# Fitting a minibinder to the surface of YbeY

How can a small protein grip a surface where greasy side chains lie among acids, bases and exposed backbone? It must cover the nonpolar patches while finding partners for the polar groups it takes away from water. The endoribonuclease YbeY from Chloroflexota poses this problem here for a 64-residue minibinder with three helices.

Target sequence: MINVDIDPKLKIKLDPGILKKASRTALLEGDPGHKADMTLVITDDGQVRELNRQFREIYDTTDVLSFPSGEIDLDTGKPYLGDIIISYPRALNQALQAGHPVETELQLLVVHGVLHLLGFDHSNEIEKTQMWAVQEMALTKLGLPNIFILEDQG

Starting binder: MSLDSKSGSFILRLHFIYEQIAAIVSRVVDDPAEARRLTDELWEEVLEAAGYDVERFFGRVKAR

Predicted starting complex, target first:
């Protein structure tokens, strides 16, 4: 259902259960009553930078990339939402700057990424208001800070 | 075994294919900038041959 792949080269201990819970919470808030498969990958900056270049033509790294699959399996009614790719070193640095554990930062990024997979965006004020409202509800259920709202785009 | 060669992630499996193409191109094209351009073009052709609408697929990728 929700697959979590942690790059063994990172040599970190990370409980995938906290990320699966964050994913399920965001899914339930963003699309109640649907079940979907997705993959979450925790990897390094080099991987994210290259994917960002290859798919977005941006020559820089970022904290999270969301790749919606764009495919719906009409036979099962259970689409593959897509992949979320997170840079652990970037998340670690952002967590340090924000003054919370990296596990908190990873959950914030997962919630945000899942909402993108579900088709939420923030390219205009209406979309932004809708996405932030669902994100806030998911973070509240997880007991997490509304850091994206407080930072208002960073 | 790298994560991207055996990952359950569809995108990392696509990236693995890219790296294989890049390795081949780099053996026959000396200029790194030209090798990258050719690799990118070949990779997109492979994706299109596999049935992807490359422009639509790339346009849906989101960062934060």
């Amino acid at each position: 259902m929700i697959n979590v792949d942690i790059d063994p080269k990172l040599k970190i201990k990370l409980d995938p259960g906290i990320l699966k819970k964050a994913s399920r919470t965001a899914l339930l808030e963003g699309d109640p009553g649907h079940k979907a498969d997705m993959t979450l990958v925790i990897t390094d900056d080099g991987q994210v930078r290259e994917l960002n270049r290859q798919f977005r033509e941006i020559y820089d790294t970022t904290d999270v990339l969301s790749f919606p699959s764009g495919e719906i399996d009409l036979d099962t009614g259970k689409p593959y939402l897509g992949d979320i790719i997170i840079s652990y070193p970037r998340a670690l640095n952002q967590a340090l700057q924000a003054g919370h554990p990296v596990e908190t930062e990873l959950q914030l990024l997962v919630v945000h990424g899942v909402l993108h997979l579900l088709g939420f965006d923030h390219s205009n004020e209406i979309e932004k208001t809708q996405m932030w409202a669902v994100q806030e509800m998911a973070l509240t259920k997880l007991g997490l800070p509304n850091i994206f709202i407080l930072e208002d785009q960073g | 075994m790298s994560l991207d060669s055996k990952s359950g992630s569809f995108i990392l499996r696509l990236h693995f294919i890219y790296e294989q193409i890049a390795a081949i191109v780099s053996r026959v094209v000396d200029d790194p900038a030209e090798a990258r351009r050719l690799t990118d073009e070949l990779w997109e052709e492979v994706l299109e041959a596999a049935g992807y609408d490359v422009e639509r697929f790339f346009g849906r990728v989101k960062a934060r």

All structures and binding effects here are computed rather than measured, and they may be mistaken. Every mutation is in the binder, and each mutant is built on and compared with the running best, initially the starting design.

## The binder's N-terminal loop and helix 3

Q: Judge the L3F+F10P+F58M mutant: does predicted binding to the target drop?

A: No, it holds steady, and the starting design stays. Binder L3 has no lasting contact, whereas F3 lies against target D5, I6, D7, P8 and V41. At the start of helix 1, proline gives up a backbone hydrogen bond to target D83 and rests against target Y80. Binder M58 meets target F55, as F58 does. A few contacts elsewhere fade, so gains and losses may cancel.

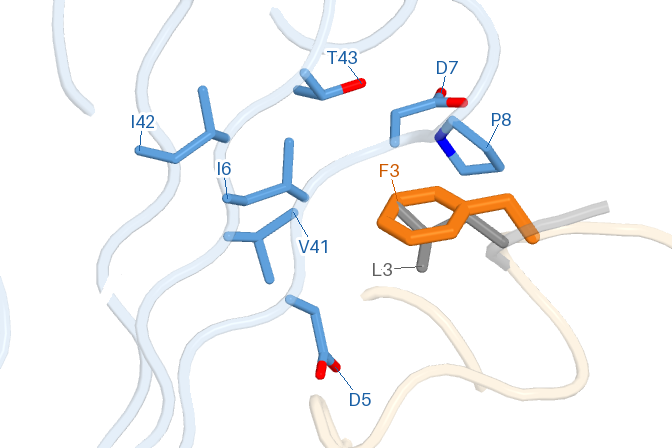
L3F beside target D5, I6, D7, P8 and V41, with the old side chain gray, the new one orange and target residues blue. These views use one predicted model apiece and draw its polar contacts as dashes; the text goes by what most predictions agree on, which may be fewer bonds.

Q: Evaluate the effect of F58K on the binder's predicted affinity.

A: Predicted affinity increases, and this mutant becomes the running best. Both side chains lie against target F55 from helix 3, so the contacts do not explain the gain. Lysine may suit this spot because its hydrocarbon stem can cover the ring while its charged tip stays solvated.

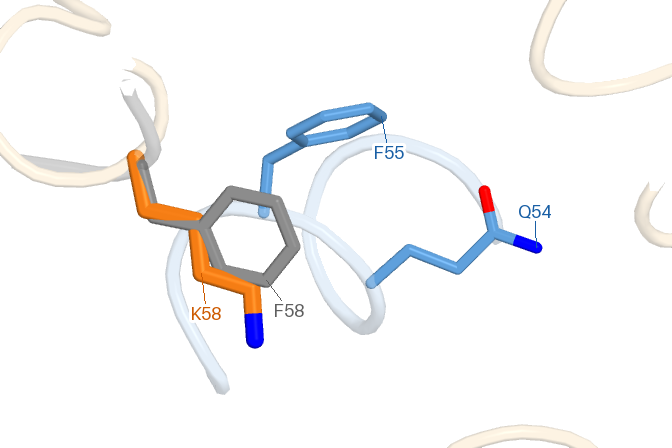
F58K beside target Q54 and F55.

Q: Report the expected binding outcome of S9E+R36H+F57L.

A: Binding is likely impaired, so the running best stays. Binder S9 donates a hydrogen bond to target D83. Glutamate loses it and brings a negative charge close to target D5, a plausible cost despite a new backbone bond to target T39. Binder H36 still touches target R53 without arginine's like charge, and L57, like F57, only grazes target F55.

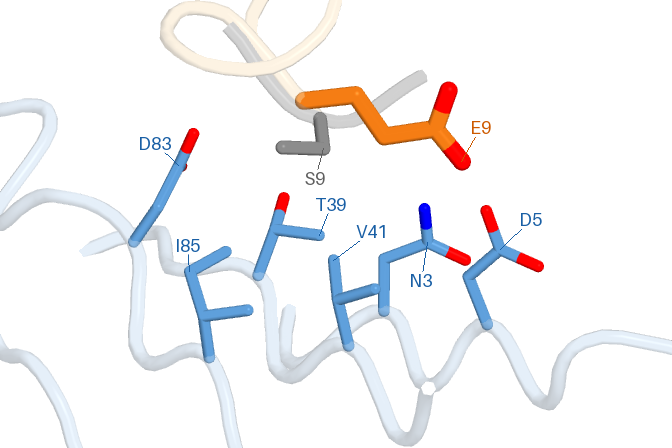
S9E among target D5, T39, V41 and D83.

## Polar contacts and the binder's tail

Q: Judge D40K+K58R+K62E: does modelled binding drop?

A: Yes, it drops sharply, the binder shifts position, and the mutant is set aside. Reversing the charge at binder position 40, in helix 2, trades a salt bridge with target R53 for one with target E57. In the tail, binder E62 loses lysine's salt bridge to target D121, and its backbone pairing moves from target S66 to V64. Binder R58 only brushes target F55. The charge reversals probably disturb the fit, though neither is tested alone.

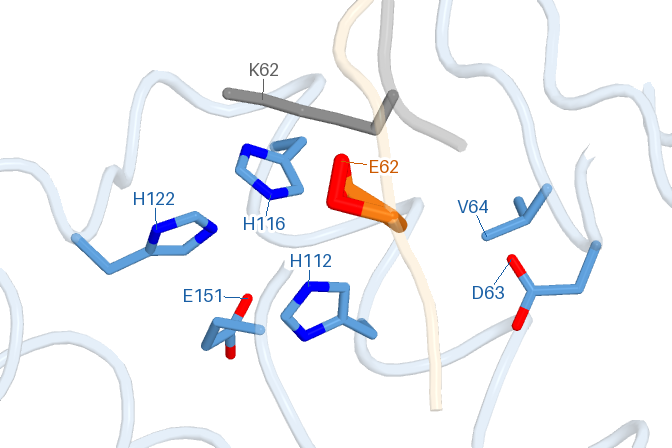
K62E near target V64, H112 and H116, with the old binder laid onto the new pose.

Q: Evaluate the effect of D4H+L12N+D40T on predicted affinity.

A: Predicted affinity decreases greatly, leaving the running best in place. Binder L12, in helix 1, sits against target V41 and Q47. Asparagine hydrogen-bonds to target D5 and Q47 but gives up the nonpolar contact with the valine. Binder T40 cannot keep the salt bridge to target R53, and position 4 has no regular partner either way. Either lost interaction could be responsible.

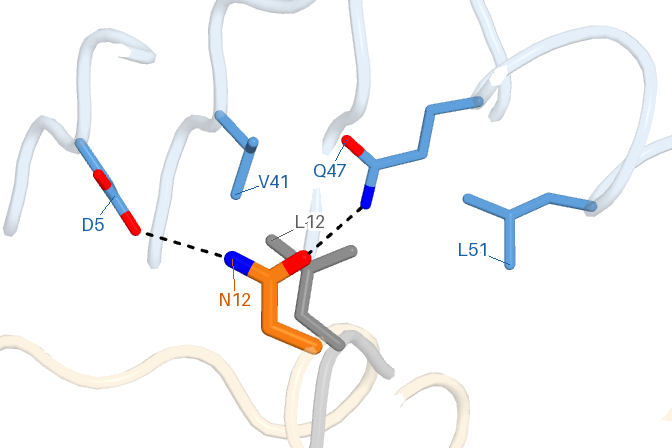
L12N among target D5, V41, Q47 and L51.

Q: Report the expected binding outcome of G8N.

A: It is likely comparable to the running best, and is not kept. Binder G8 hardly reaches target T39. Asparagine contacts target N3 and T39, with backbone hydrogen bonds to target T39 and Y80. Added polar contacts need not help, perhaps because they replace bonds to water.

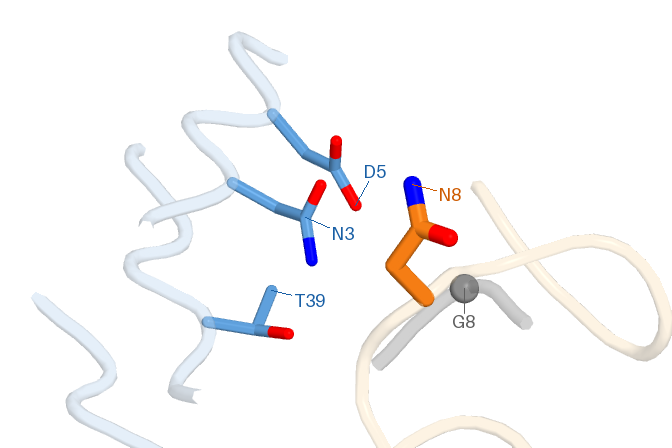
G8N beside target N3, D5 and T39.

Q: Judge S5P+F10I+R64D: does predicted binding drop?

A: Yes, it drops, and the running best stands. Binder R64, the last residue, forms a salt bridge with target D63. Aspartate loses this, although it hydrogen-bonds to target H112, H116 and H122 and pairs with nearby backbone. Binder I10 keeps the backbone bond to target D83 and adds contact with target Y80, while position 5 remains free. The tail's charge reversal is the likeliest cost.

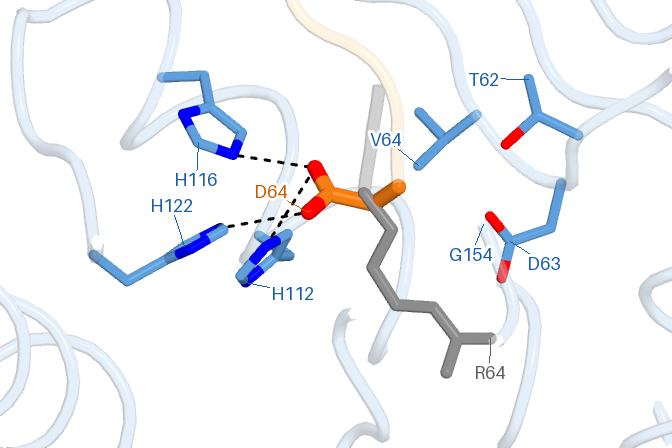
R64D among target D63, V64, H112, H116 and H122.

Q: Evaluate the effect of S2Q+K58A+R64Q on computed affinity.

A: Computed affinity decreases greatly, and the mutant is discarded. The prediction settles on no reliable arrangement, so new contacts cannot be described. Binder S2 has no regular partner, but K58A shortens a side chain lying on target F55, and R64Q removes the charge paired with target D63. Those losses may act together.

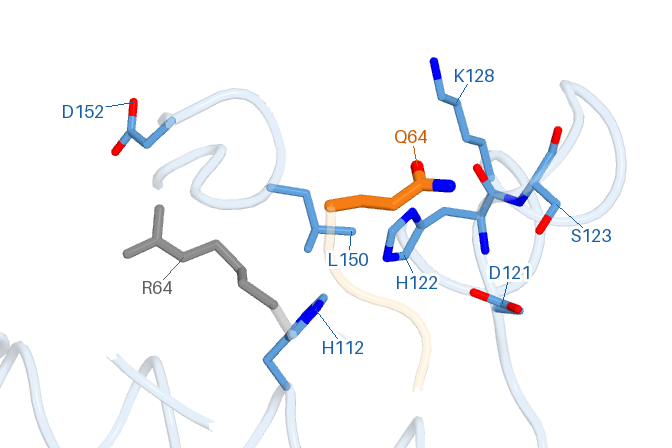
R64Q near target H112, D121, H122 and L150, with the mutant laid onto the earlier design's pose.

## The loop and the start of helix 1

Q: Report the expected binding outcome of G8N+F16A+F57M.

A: Binding is likely improved, and all three mutations are carried forward. Binder N8 now hydrogen-bonds to target D5 and T39 and touches target N3. Flexible M57 settles against target F55, which F57 only skims. Position 16 has no lasting target contact before or after. Since G8N alone makes no clear difference, the gain seems to need at least one companion, possibly the better-fitting methionine.

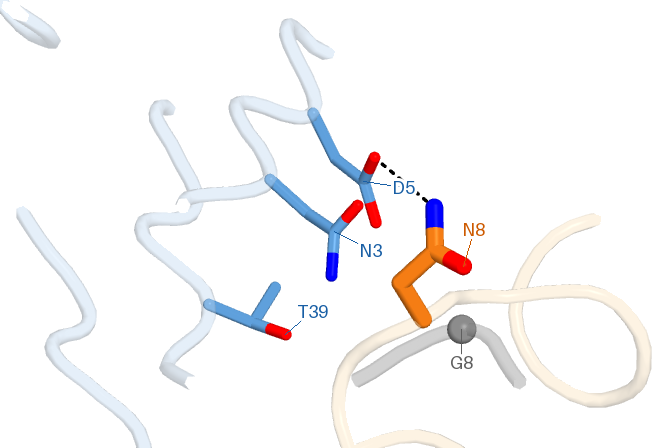
G8N with target N3, D5 and T39.

Q: Judge F10P: does predicted binding drop?

A: No, it holds steady, and the running best is unchanged. Binder F10 touches target I72 and makes a backbone hydrogen bond to target D83. Proline has no amide hydrogen to donate, but it rests against target Y80 and generally suits the start of a helix. That appears to be an even trade.

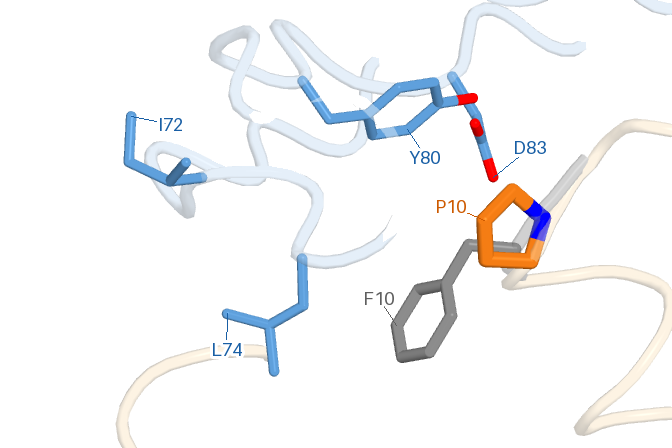
F10P near target I72, Y80 and D83.

Q: Evaluate the effect of N8L+A63L+R64N on predicted affinity.

A: Predicted affinity decreases greatly, so none of these is kept. Binder L8 loses asparagine's hydrogen bonds to target D5. Binder L63 retains its backbone bond to target H116 and adds contact with target R56 and T62. Neutral N64 hydrogen-bonds to target D63 and H112 but loses arginine's salt bridges to target D63 and E105. Weaker polar anchoring at both ends plausibly outweighs the added nonpolar contact.

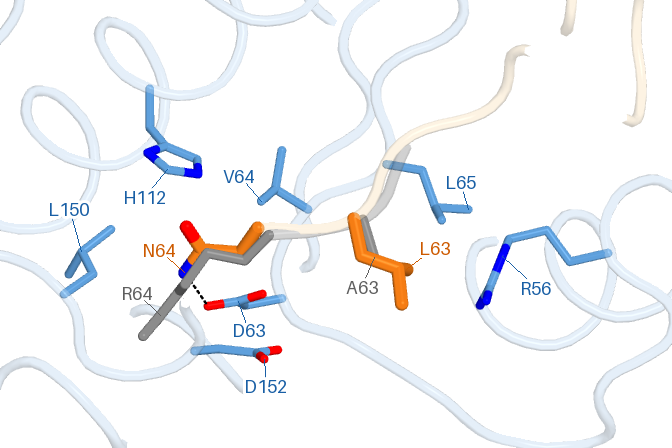
R64N and A63L near target R56, D63, V64 and H112.

Q: Report the expected binding outcome of L3F+D4V+F10P.

A: Binding is likely improved, making this the new running best. Binder L3 here reaches only target P8, while the broader F3 ring spans target D5 through P8 and V41. Binder V4 grazes target Q47, where D4 has no lasting contact, and P10 again trades the bond to target D83 for contact with target Y80. F10P alone is neutral, which points toward L3F, D4V or the combination. L3F and F10P bring no gain alongside F58M in the first mutant, so context seems to matter.

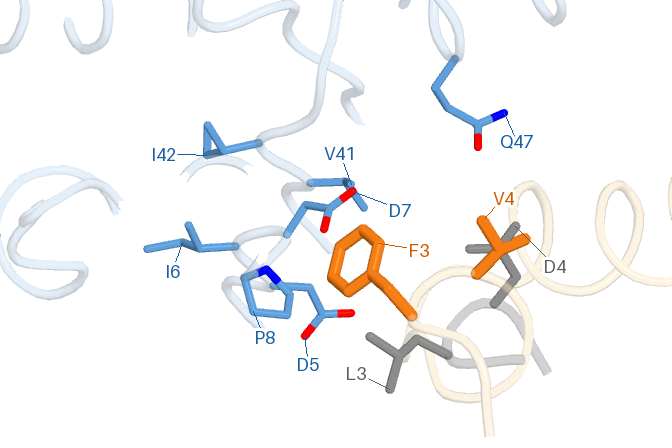
L3F and D4V near target D5, I6, D7, P8, V41 and Q47.

## The binder's helical surfaces and tail

Q: Judge E41A: does modelled binding drop?

A: No, it holds steady, and the running best stays. Neither glutamate nor alanine at this helix 2 position engages the target, which probably explains the indifference.

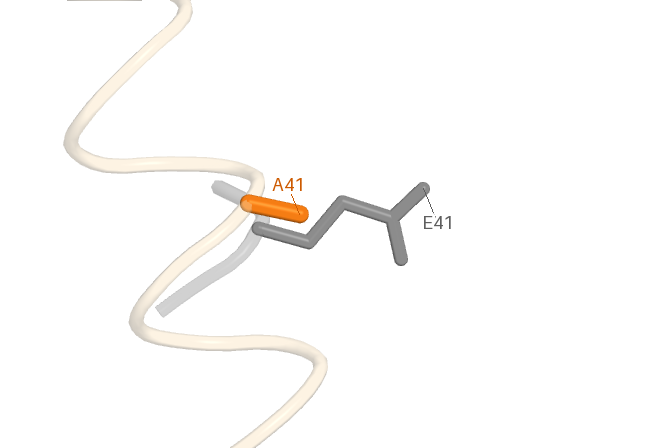
E41A, with no target residue close enough to draw.

Q: Evaluate the effect of M1Q+R36I+T39S on predicted affinity.

A: There is no discernible predicted effect, and the mutant is not kept. Binder R36 lies against the like-charged target R53. Isoleucine removes that repulsion but also most of the contact, and these changes may offset each other. Binder positions 1 and 39 stay clear of the target.

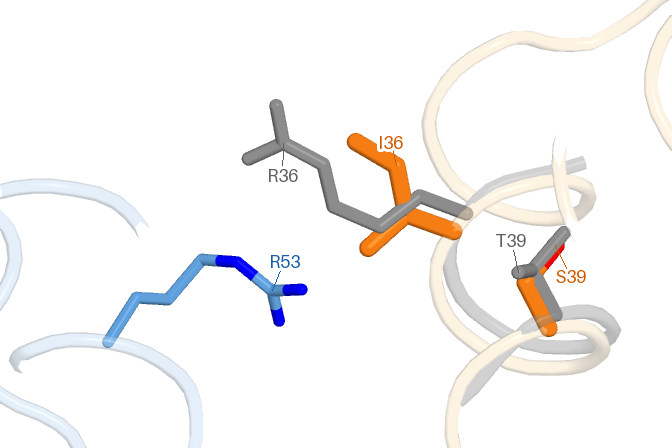
R36I and T39S, with target R53.

Q: Report the expected binding outcome of I24A+R27E+T39S.

A: It is likely comparable to the running best, which stays. None of these helical positions holds a target contact before or after. Even a charge reversal seems tolerated away from the interface.

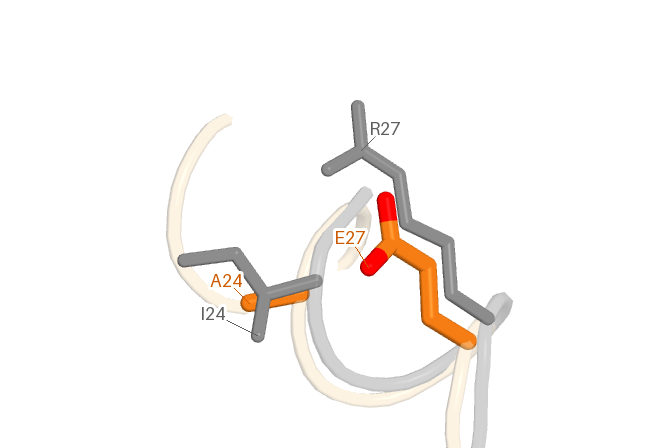
I24A and R27E, with no target residue close enough to draw.

Q: Judge R36K+K58N+R60A: does predicted binding drop?

A: Yes, it drops steeply, the binder moves, and the mutant is set aside. In the running best, binder K58 covers target F55 and forms a salt bridge with target E57, whereas the shorter N58 only skims the ring. Binder A60 loses arginine's contact with target P68 and its hydrogen bond to the backbone of target S69. Binder K36 scarcely reaches target R53. Helix 1 also loses contacts, suggesting that the long side chains of helix 3 help seat the whole binder.

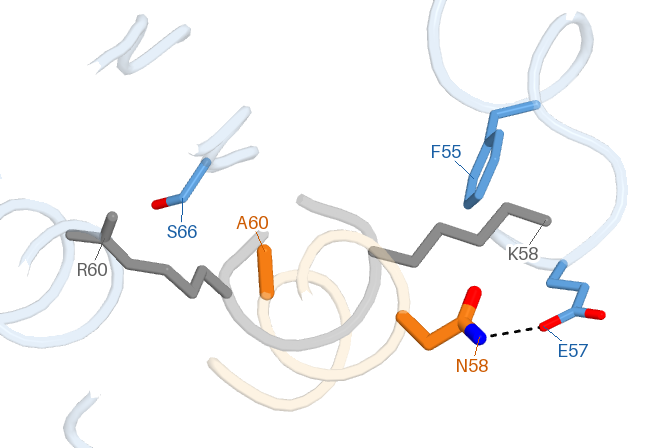
K58N and R60A near target F55, E57 and S66, with the old binder laid onto the new pose.

Q: Evaluate the effect of S7N+R56H+R64H on predicted affinity.

A: Predicted affinity decreases, and the running best stays. Binder N7 touches target D5 but loses serine's hydrogen bond to it, and H56 gives up a faint contact with target S69. Binder H64 nestles among target V64, L109, H112 and L150, yet its link to target D63 changes from a salt bridge to a hydrogen bond. The lost charge pair or the lost serine bond could explain the decline.

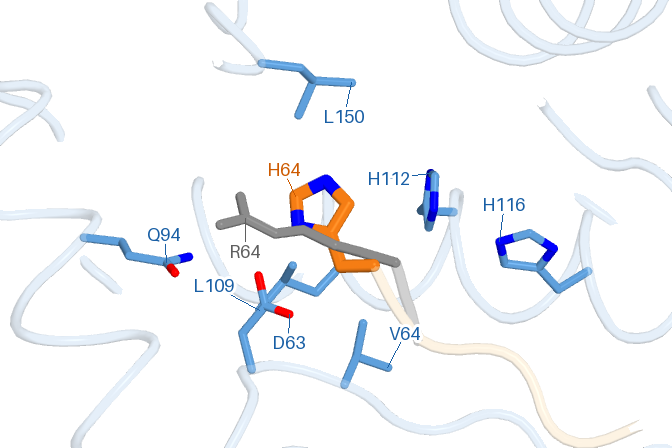
R64H among target D63, V64, L109, H112 and L150.

## What this target wants from a binder

The best design overall carries L3F+D4V+G8N+F10P+F16A+F57M+F58K. It is predicted to bind far better than the start, with a confidently modelled interface.

Final binder: MSFVSKSNSPILRLHAIYEQIAAIVSRVVDDPAEARRLTDELWEEVLEAAGYDVERMKGRVKAR

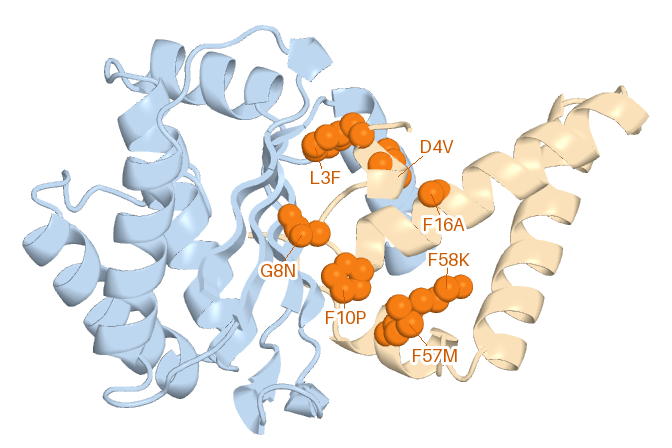
The final complex, with the target pale blue, the binder pale orange and side chains that differ from the start as orange spheres.

The predictions favor nonpolar cover around target F55, supplied by binder I11, W43, M57, V61 and the stem of K58. Lysine at position 58 is the only mutation shown to help on its own. Binder H15 and Y18 add hydrogen bonds to target Q54 and R53. Binder positions 11, 15, 18, 43 and 61 are never varied, so their case rests on contacts alone.

Near the binder's N-terminus, the favored design has an aromatic ring at position 3 and leucine at 12, both against target V41. Small hydrogen-bonding side chains at binder positions 7, 8 and 9 meet target D5 and D83. Position 10 accepts phenylalanine or proline.

Elsewhere, the predictions favor complementary charges: binder D40 with target R53, binder K62 with target D121, and binder R64 with target D63. Binder R60 supplies a long reach to target P68 and S69. Every mutant that replaces D40 or R64 fares worse, though always with other mutations present.

The predictions argue against reversing or removing those charges, shortening binder residues 58 and 60, placing an acid at binder position 9, or making position 12 polar. Binder positions 1, 24, 27, 36, 39 and 41 tolerate change in the neutral mutants, without any predicted gain.